# Side-chain substitutions at an antibody interface with Gp65

The target is Gp65, a protein from Burkholderiaceae, and the sequence used here may represent a single domain. Its binding site combines helical surfaces, short stretches of strand and a loop.

Target sequence: MSEIACIELSSVPAPLVSCAARRVDGKSGDRVIAFNGCPVVGREVDGGEIEFSFPRTIEIRESLIDWMLYWGIPFRVMP

Starting antibody Fv: VH: QVQLVQSGAEVKKPGASVKVSCKAFGYTSTGISWHWVRQAPGQGLEWVGWIGSNDDFANYAQKFQGRVTMTRDTSISTAYMELSRLRSDDTAVYYCARFLSPRTPEYIWGQGTMVTVSS VL: DIQMTQSPSSVSASVGDRVTIACRASESIFNELNWYQQRPGKAPQLLIYAASKLASGVPSRFSGSGSGTDFTLTINSLQPEDFATYYCQQYLGDHYTFGGGTKLEIK

Predicted complex (target, then binder):
């Protein structure tokens, strides 16, 4: 099982949202979003949320949490 | 100390492609992204794009869309930039730089790679 | 893209002078601004990050100020090694745009 960090897009500072790179992943069909300074890409889901699969590597996971804390983005963890 | 070492100078003809490598040595944190910046002779710095350190997502400046491809090989701590359909105004020093942390947004820079495009 | 306008494009000054370089963003970038020094034939080196914080090993004669759209790099008591080109760079947006540069030359 992998954990998921979930954030509200509305909690991300507007300049980061407007400048984020977006595309549809060709293999999965997922809508993905890459935020400036964020160590991993997120998946846009219905309801205005972004999901990040928590990386297995602790240093990458800590970097993602640091990014969310730096910008004051609340997150919740789901199994 | 962390160092970025880039591949050597290239001389290319118009229409060719070039692939520049950038290898990280020393202690490295996980990092966030690898950036590529170029500088034509006597000109300022121009951002080309970035590739994520932890996924294959790449983002390119609009003027390079369709001509640039950025890749990475984490097993050898190396990033690559390939620029195709070269023209004379692509002559520049190409720098890689690595963005490591949002809290201290310091880049580690490579030494630069001169790419000369001439007929 | 966030446009960065840097002024002046060049400055002539003498050792011991105080020099001020300005950088203006086309929209607010908060304090997400770097200043770089580039000596001829060398890669850029970070001087200031977060608009005002000195990078490791940078002499205290360098200082940065500003927030939002207007930023300033100040060099007090110029030294011979300070004659170089200076760039501002924003890192808020996904396209890390640079100012046009300011060349600092010996008078």

Residues are numbered sequentially along each chain, not by an antibody scheme. Binder residues are labelled heavy or light, and all others belong to the target. Every structure, and every gain, loss or lack of change, is a computed estimate rather than a measurement. Each step modifies the best design so far, called the reference, and is compared with it.

## The target strands and neighbouring loop

Step 1 combines heavy W50F and A58D. Heavy Trp50 rests on Ala34, and heavy Ala58 grazes Arg23. The pair is predicted to be severely damaging and is discarded. No reliable pose emerges, so the smaller ring and the added charge cannot be assessed from contacts.

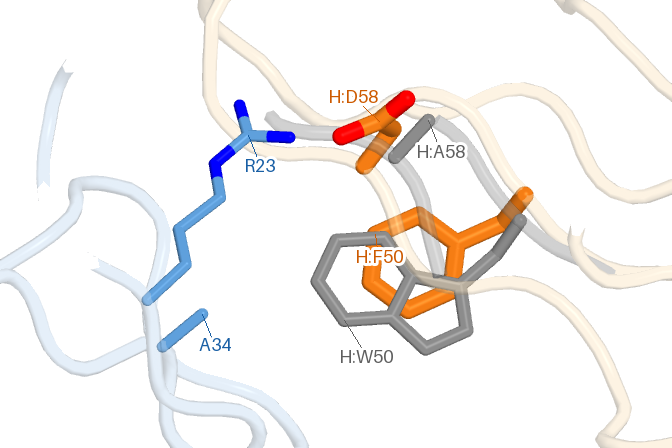
Heavy W50F and A58D are overlaid on the reference pose near Arg23 and Ala34, with old side chains gray, new ones orange and target residues blue. Here and below, any dashes link polar atoms that lie close in one sampled model; the discussion ignores those that don't recur across predictions.

Step 2 introduces heavy D55E, heavy F99P and light F30L. Heavy Asp55 hydrogen-bonds to the Val41 backbone, heavy Phe99 brushes Gly37, and light Phe30 lies against Pro15. The variant ranks far lower and cannot be placed with confidence. Proline may distort CDR-H3, although its effect is not isolated.

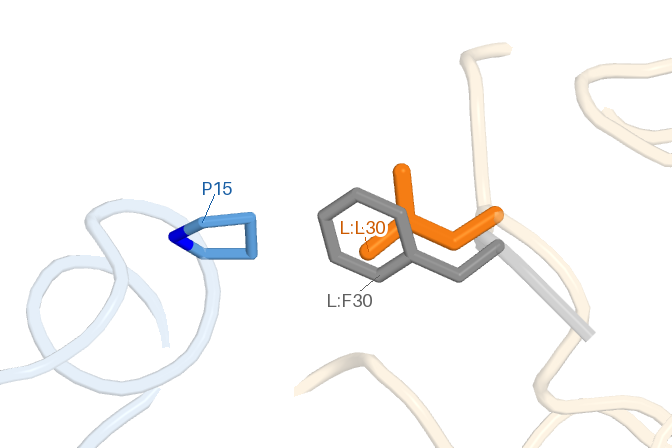
Light F30L is superimposed on the reference pose beside Pro15.

Step 3 pairs heavy F57Y with light Y96A. Heavy Phe57 covers Ala21, Arg23, Val32, Ala34 and Val41, while light Tyr96 contacts Asn36 and hydrogen-bonds to it. A large predicted loss leaves the starting design as the reference. The new pose is uncertain, but an added hydroxyl might suit the mostly nonpolar strand patch poorly.

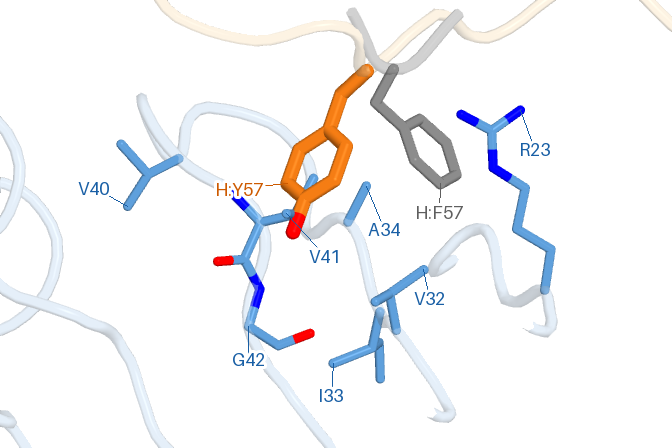
Heavy F57Y is laid onto the reference pose among Arg23, Val32, Ala34 and Val41.

## CDR-H3 and CDR-L3 around Asn36

Step 4 makes heavy P102F and light D94N, whose original residues contact Trp67 and Cys19, respectively. Together they are predicted to strengthen binding greatly, and the variant becomes the reference. Heavy Phe102 spans Gly37, Asp66, Trp67 and Tyr70. Light Asn94 meets Asn36 and hydrogen-bonds to the backbone of Cys19 and Ala34. The ring probably fills space beside the aromatic helix face, while the amide can donate hydrogen bonds that aspartate cannot. Either or both may account for the gain.

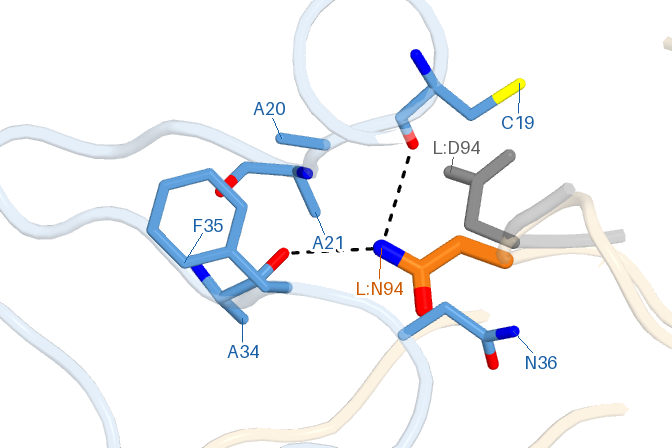
Light D94N is shown with Cys19, Ala34 and Asn36.

Step 5 tests heavy D55W, light F30Y and light N94I. The outgoing residues supply, in order, the Val41 backbone bond, the Pro15 contact and the bonds to Cys19 and Ala34. This combination ranks far lower and yields no dependable pose. Isoleucine lacks a hydrogen-bonding side chain and tryptophan adds considerable bulk, so either could be responsible.

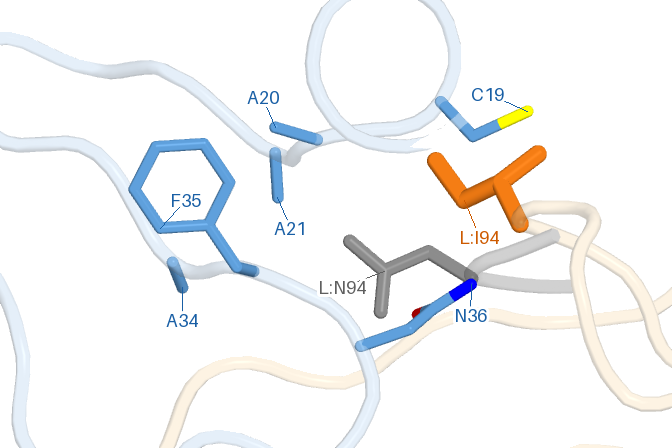
Light N94I appears alongside Cys19, Ala34 and Asn36.

Step 6 combines heavy G52L, heavy R103K and light Y96A. Heavy Gly52 has no stable contact, heavy Arg103 forms a salt bridge with Asp66 and leans on Tyr70, and light Tyr96 engages Asn36. The set is predicted to be advantageous and is carried forward. Heavy Leu52 reaches Pro39, heavy Lys103 only skims the helix, and light Ala96 loses contact. The light Gly93 backbone bonds to Asn36, while CDR-H2 loses its bonds to Pro39 and Val41. New nonpolar packing may offset the losses, but the contacts explain this gain poorly. Since light Y96A is accommodated here, heavy F57Y becomes the likelier cause of the loss in step 3.

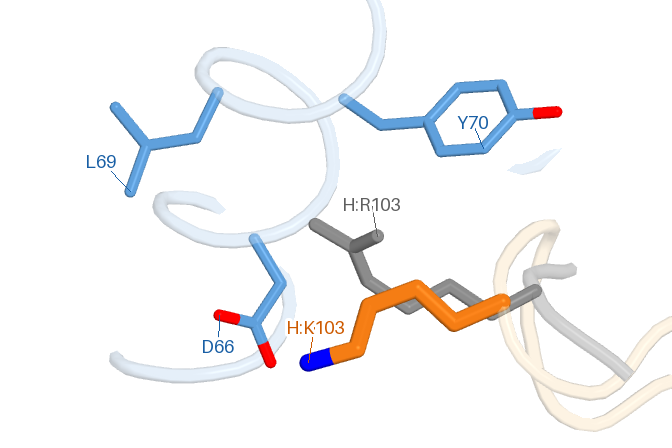
Heavy R103K is shown near Asp66, Leu69 and Tyr70.

## The light chain at Pro15, Cys19 and Trp71

Step 7 introduces heavy N54M and light L92H. Heavy Asn54 touches Ile60, while light Leu92 sits against Pro15, Leu16 and Trp71 and bonds to Asn36 through its backbone. The pair is predicted to weaken binding. Heavy Met54 still touches Ile60, and light His92 keeps the backbone bond but shifts to Cys19. Light Glu32 also loses its hydrogen bond to Tyr70. Uncovering the hydrophobic patch is a plausible cost.

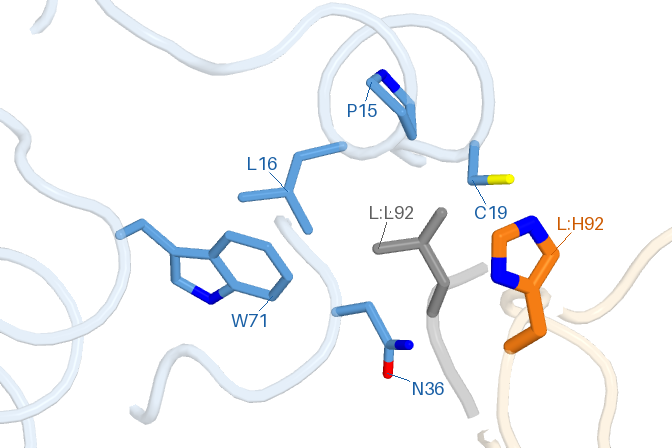
Light L92H is drawn with Pro15, Leu16, Cys19, Asn36 and Trp71.

Step 8 pairs heavy A58Q with light L92E. The heavy Ala58 backbone now bonds to Arg23, and light Leu92 occupies the same patch as before. The predicted loss is large. Although heavy Gln58 adds a hydrogen bond to Arg23, light Glu92 retains only Pro15, and light Asn94 loses its bonds to Ala34 and Asn36. As with histidine, a polar replacement for leucine seems ill suited to this surface.

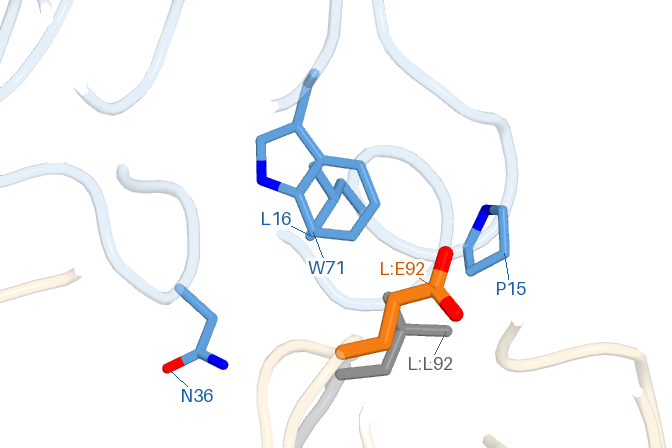
Light L92E is shown with Pro15, Leu16, Asn36 and Trp71.

Step 9 makes light F30L and N94S. Light Phe30 contacts Pro15 and Trp71, and light Asn94 bonds to the backbone of Cys19, Ala34 and Asn36. The substitutions are predicted to be tolerated, with no clear change, so the reference stands. Leucine keeps both contacts, while serine bonds to Cys19 and rests on Ala20. A small polar residue can apparently compensate through different contacts.

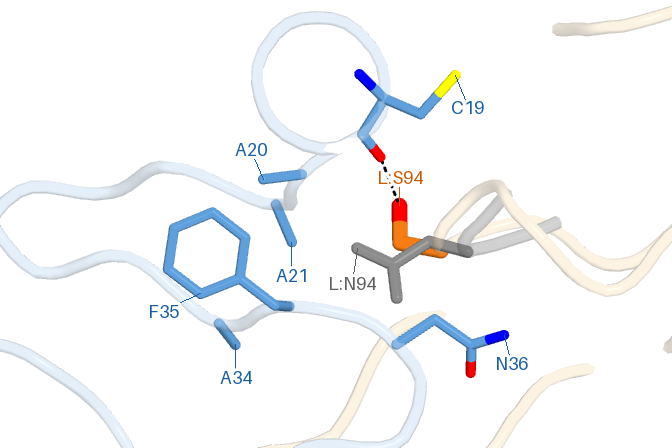
Light N94S appears beside Cys19, Ala20, Ala34 and Asn36.

## CDR-H1, the target loop and the Asp66 helix

Step 10 combines heavy I32H with the reversion heavy K103R. Heavy Ile32 lies on Gly37 and Pro39, and heavy Lys103 scarcely reaches Asp66 and Tyr70. The variant ranks higher and becomes the reference. Heavy His32 fits along Asn36, Gly37 and Cys38, bonding to the backbone of the latter two, and arginine restores the Asp66 salt bridge and Tyr70 packing. Both plausibly help by pairing with available polar groups.

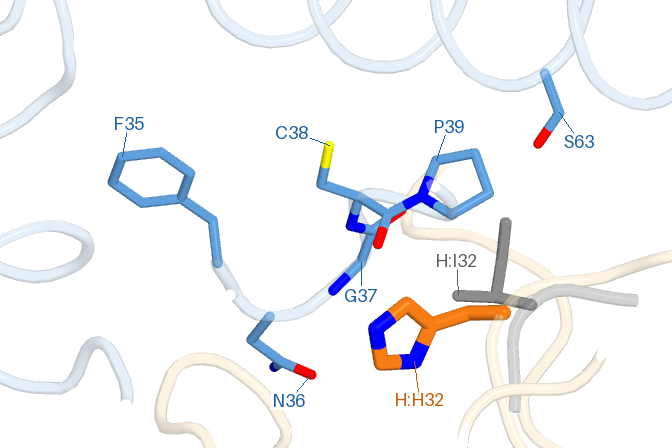
Heavy I32H is shown against Asn36, Gly37, Cys38 and Pro39.

Step 11 tests heavy H32Q, heavy R103W and light N94Q. These replace the histidine bonded to Gly37 and Cys38, the arginine paired with Asp66, and the asparagine bonded to Cys19, Ala34 and Asn36. The set is predicted to be strongly damaging. Heavy Gln32 merely grazes Ser63, heavy Trp103 lies on Leu69 and Tyr70 without a salt bridge, and light Gln94 bonds to Cys19 and Ala21. Disturbing several polar anchors at once probably outweighs the new packing.

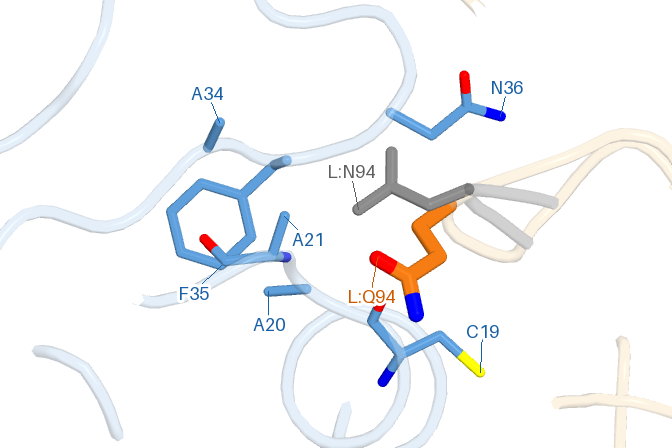
Light N94Q is drawn with Cys19, Ala20, Ala21, Ala34 and Asn36.

Step 12 introduces heavy S29T, heavy T30Y and light E32M. Heavy Ser29 brushes Glu59, while heavy Thr30 contacts Glu59 and Ile60 and bonds to Glu59 through its backbone. Light Glu32 bonds to Tyr70 and touches Trp71. The ranking is essentially unchanged, and the reference is retained. Heavy Thr29 makes no lasting contact, heavy Tyr30 covers Thr57, Glu59 and Ile60, and light Met32 rests on Tyr70 and Trp71. Added packing may balance the lost hydrogen bonds.

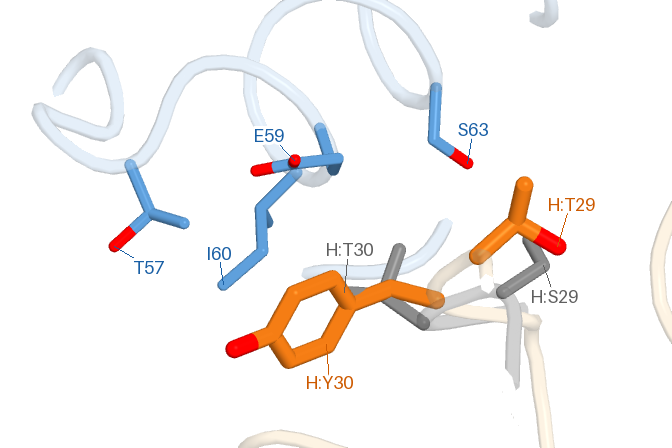
Heavy T30Y and S29T are shown near Thr57, Glu59 and Ile60.

Step 13 combines heavy S29G, heavy R103Q and light F30L. The old residues respectively skim Glu59, engage Asp66 and Tyr70, and contact Pro15 and Trp71. Predicted binding weakens sharply. Glycine and leucine preserve their contacts, but heavy Gln103 offers only a hydrogen bond to Asp66, and heavy His32 loses its Asn36 contact and Cys38 bond. The missing positive charge, which lysine retains in step 6, may matter, as may a more flexible CDR-H1.

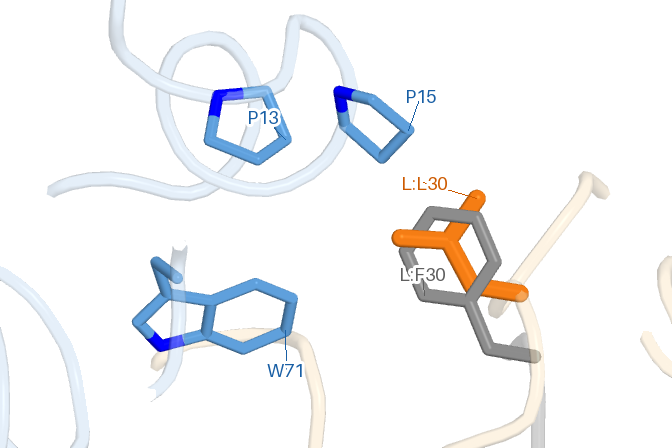
Light F30L appears with Pro13, Pro15 and Trp71.

Step 14 pairs heavy H32I with light A96F. Heavy His32 bonds to Gly37 and Cys38, whereas light Ala96 has no consistent partner. The result is a predicted loss. Isoleucine returns to Gly37 and Pro39 without hydrogen bonds, and light Phe96 reaches Asn36. That extra contact seems insufficient to replace the histidine's bonds.

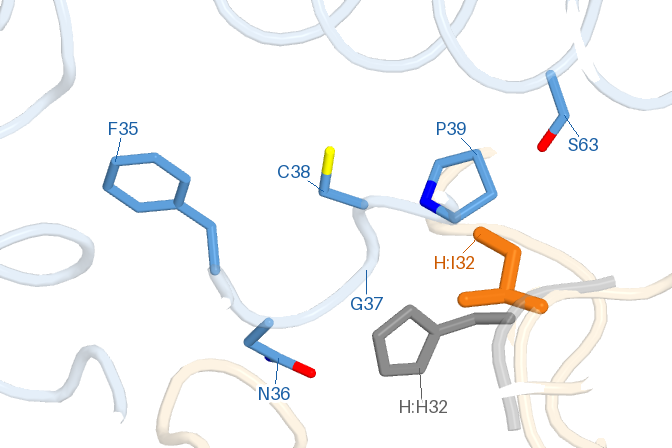
Heavy H32I is shown beside Gly37, Cys38 and Pro39.

Step 15 makes heavy H32I, heavy F99L and light F30Y. Heavy His32 holds the loop backbone, heavy Phe99 grazes Asn36 and Gly37, and light Phe30 contacts Pro15 and Trp71. This variant ranks lower. Isoleucine again forms no hydrogen bonds, heavy Leu99 only brushes Gly37, and light Tyr30 keeps Trp71 but loses Pro15. The recurring loss suggests that histidine matters, although no step changes it alone.

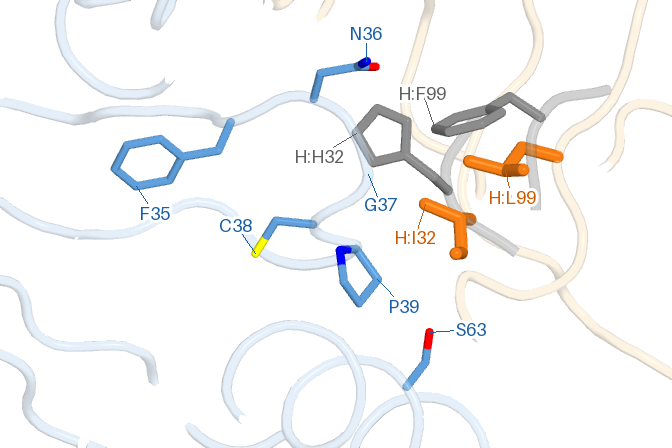
Heavy H32I and F99L are drawn with Asn36, Gly37, Cys38 and Pro39.

## The assembled interface

The best design is the reference from step 10, which ranks far above the start and has a confidently predicted interface. It carries heavy I32H, G52L and P102F with light D94N and Y96A.

Final sequence: VH: QVQLVQSGAEVKKPGASVKVSCKAFGYTSTGHSWHWVRQAPGQGLEWVGWILSNDDFANYAQKFQGRVTMTRDTSISTAYMELSRLRSDDTAVYYCARFLSFRTPEYIWGQGTMVTVSS VL: DIQMTQSPSSVSASVGDRVTIACRASESIFNELNWYQQRPGKAPQLLIYAASKLASGVPSRFSGSGSGTDFTLTINSLQPEDFATYYCQQYLGNHATFGGGTKLEIK

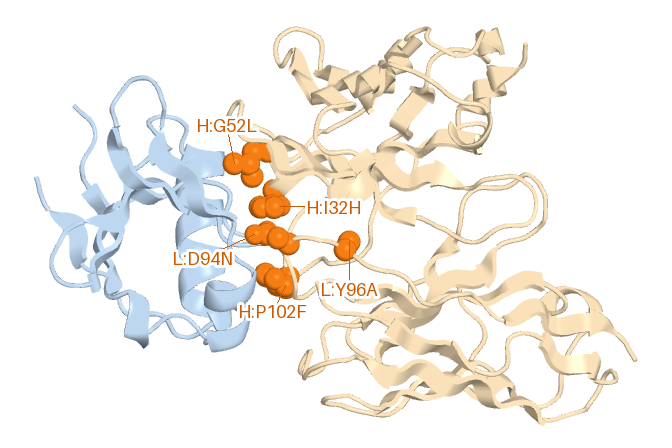
The whole complex is shown with the target pale blue, the binder pale orange and side chains that differ from the start as orange spheres.

The predictions favor a binder that hydrogen-bonds to the target backbone around Asn36, using histidine at heavy 32 and asparagine at light 94, where serine also appears tolerated. The backbone of light residues 91 to 93 adds further bonds to Asn36. Around this polar centre they favor hydrophobic cover: heavy Phe102 on Trp67, Tyr70 and Trp71, heavy Phe57 on the strands, and light Leu92 and Phe30 on Pro15 and Trp71. A positive residue is preferred at heavy 103, with arginine reaching Asp66.

Heavy 30 and light 32 appear more permissive, and heavy Leu52 and light Ala96 have no demonstrated individual benefit. The predictions disfavor polar residues at light 92, neutral ones at heavy 103, isoleucine or glutamine at heavy 32 and light 94, and possibly tyrosine at heavy 57. Because every step changes several residues, each of these preferences remains an inference.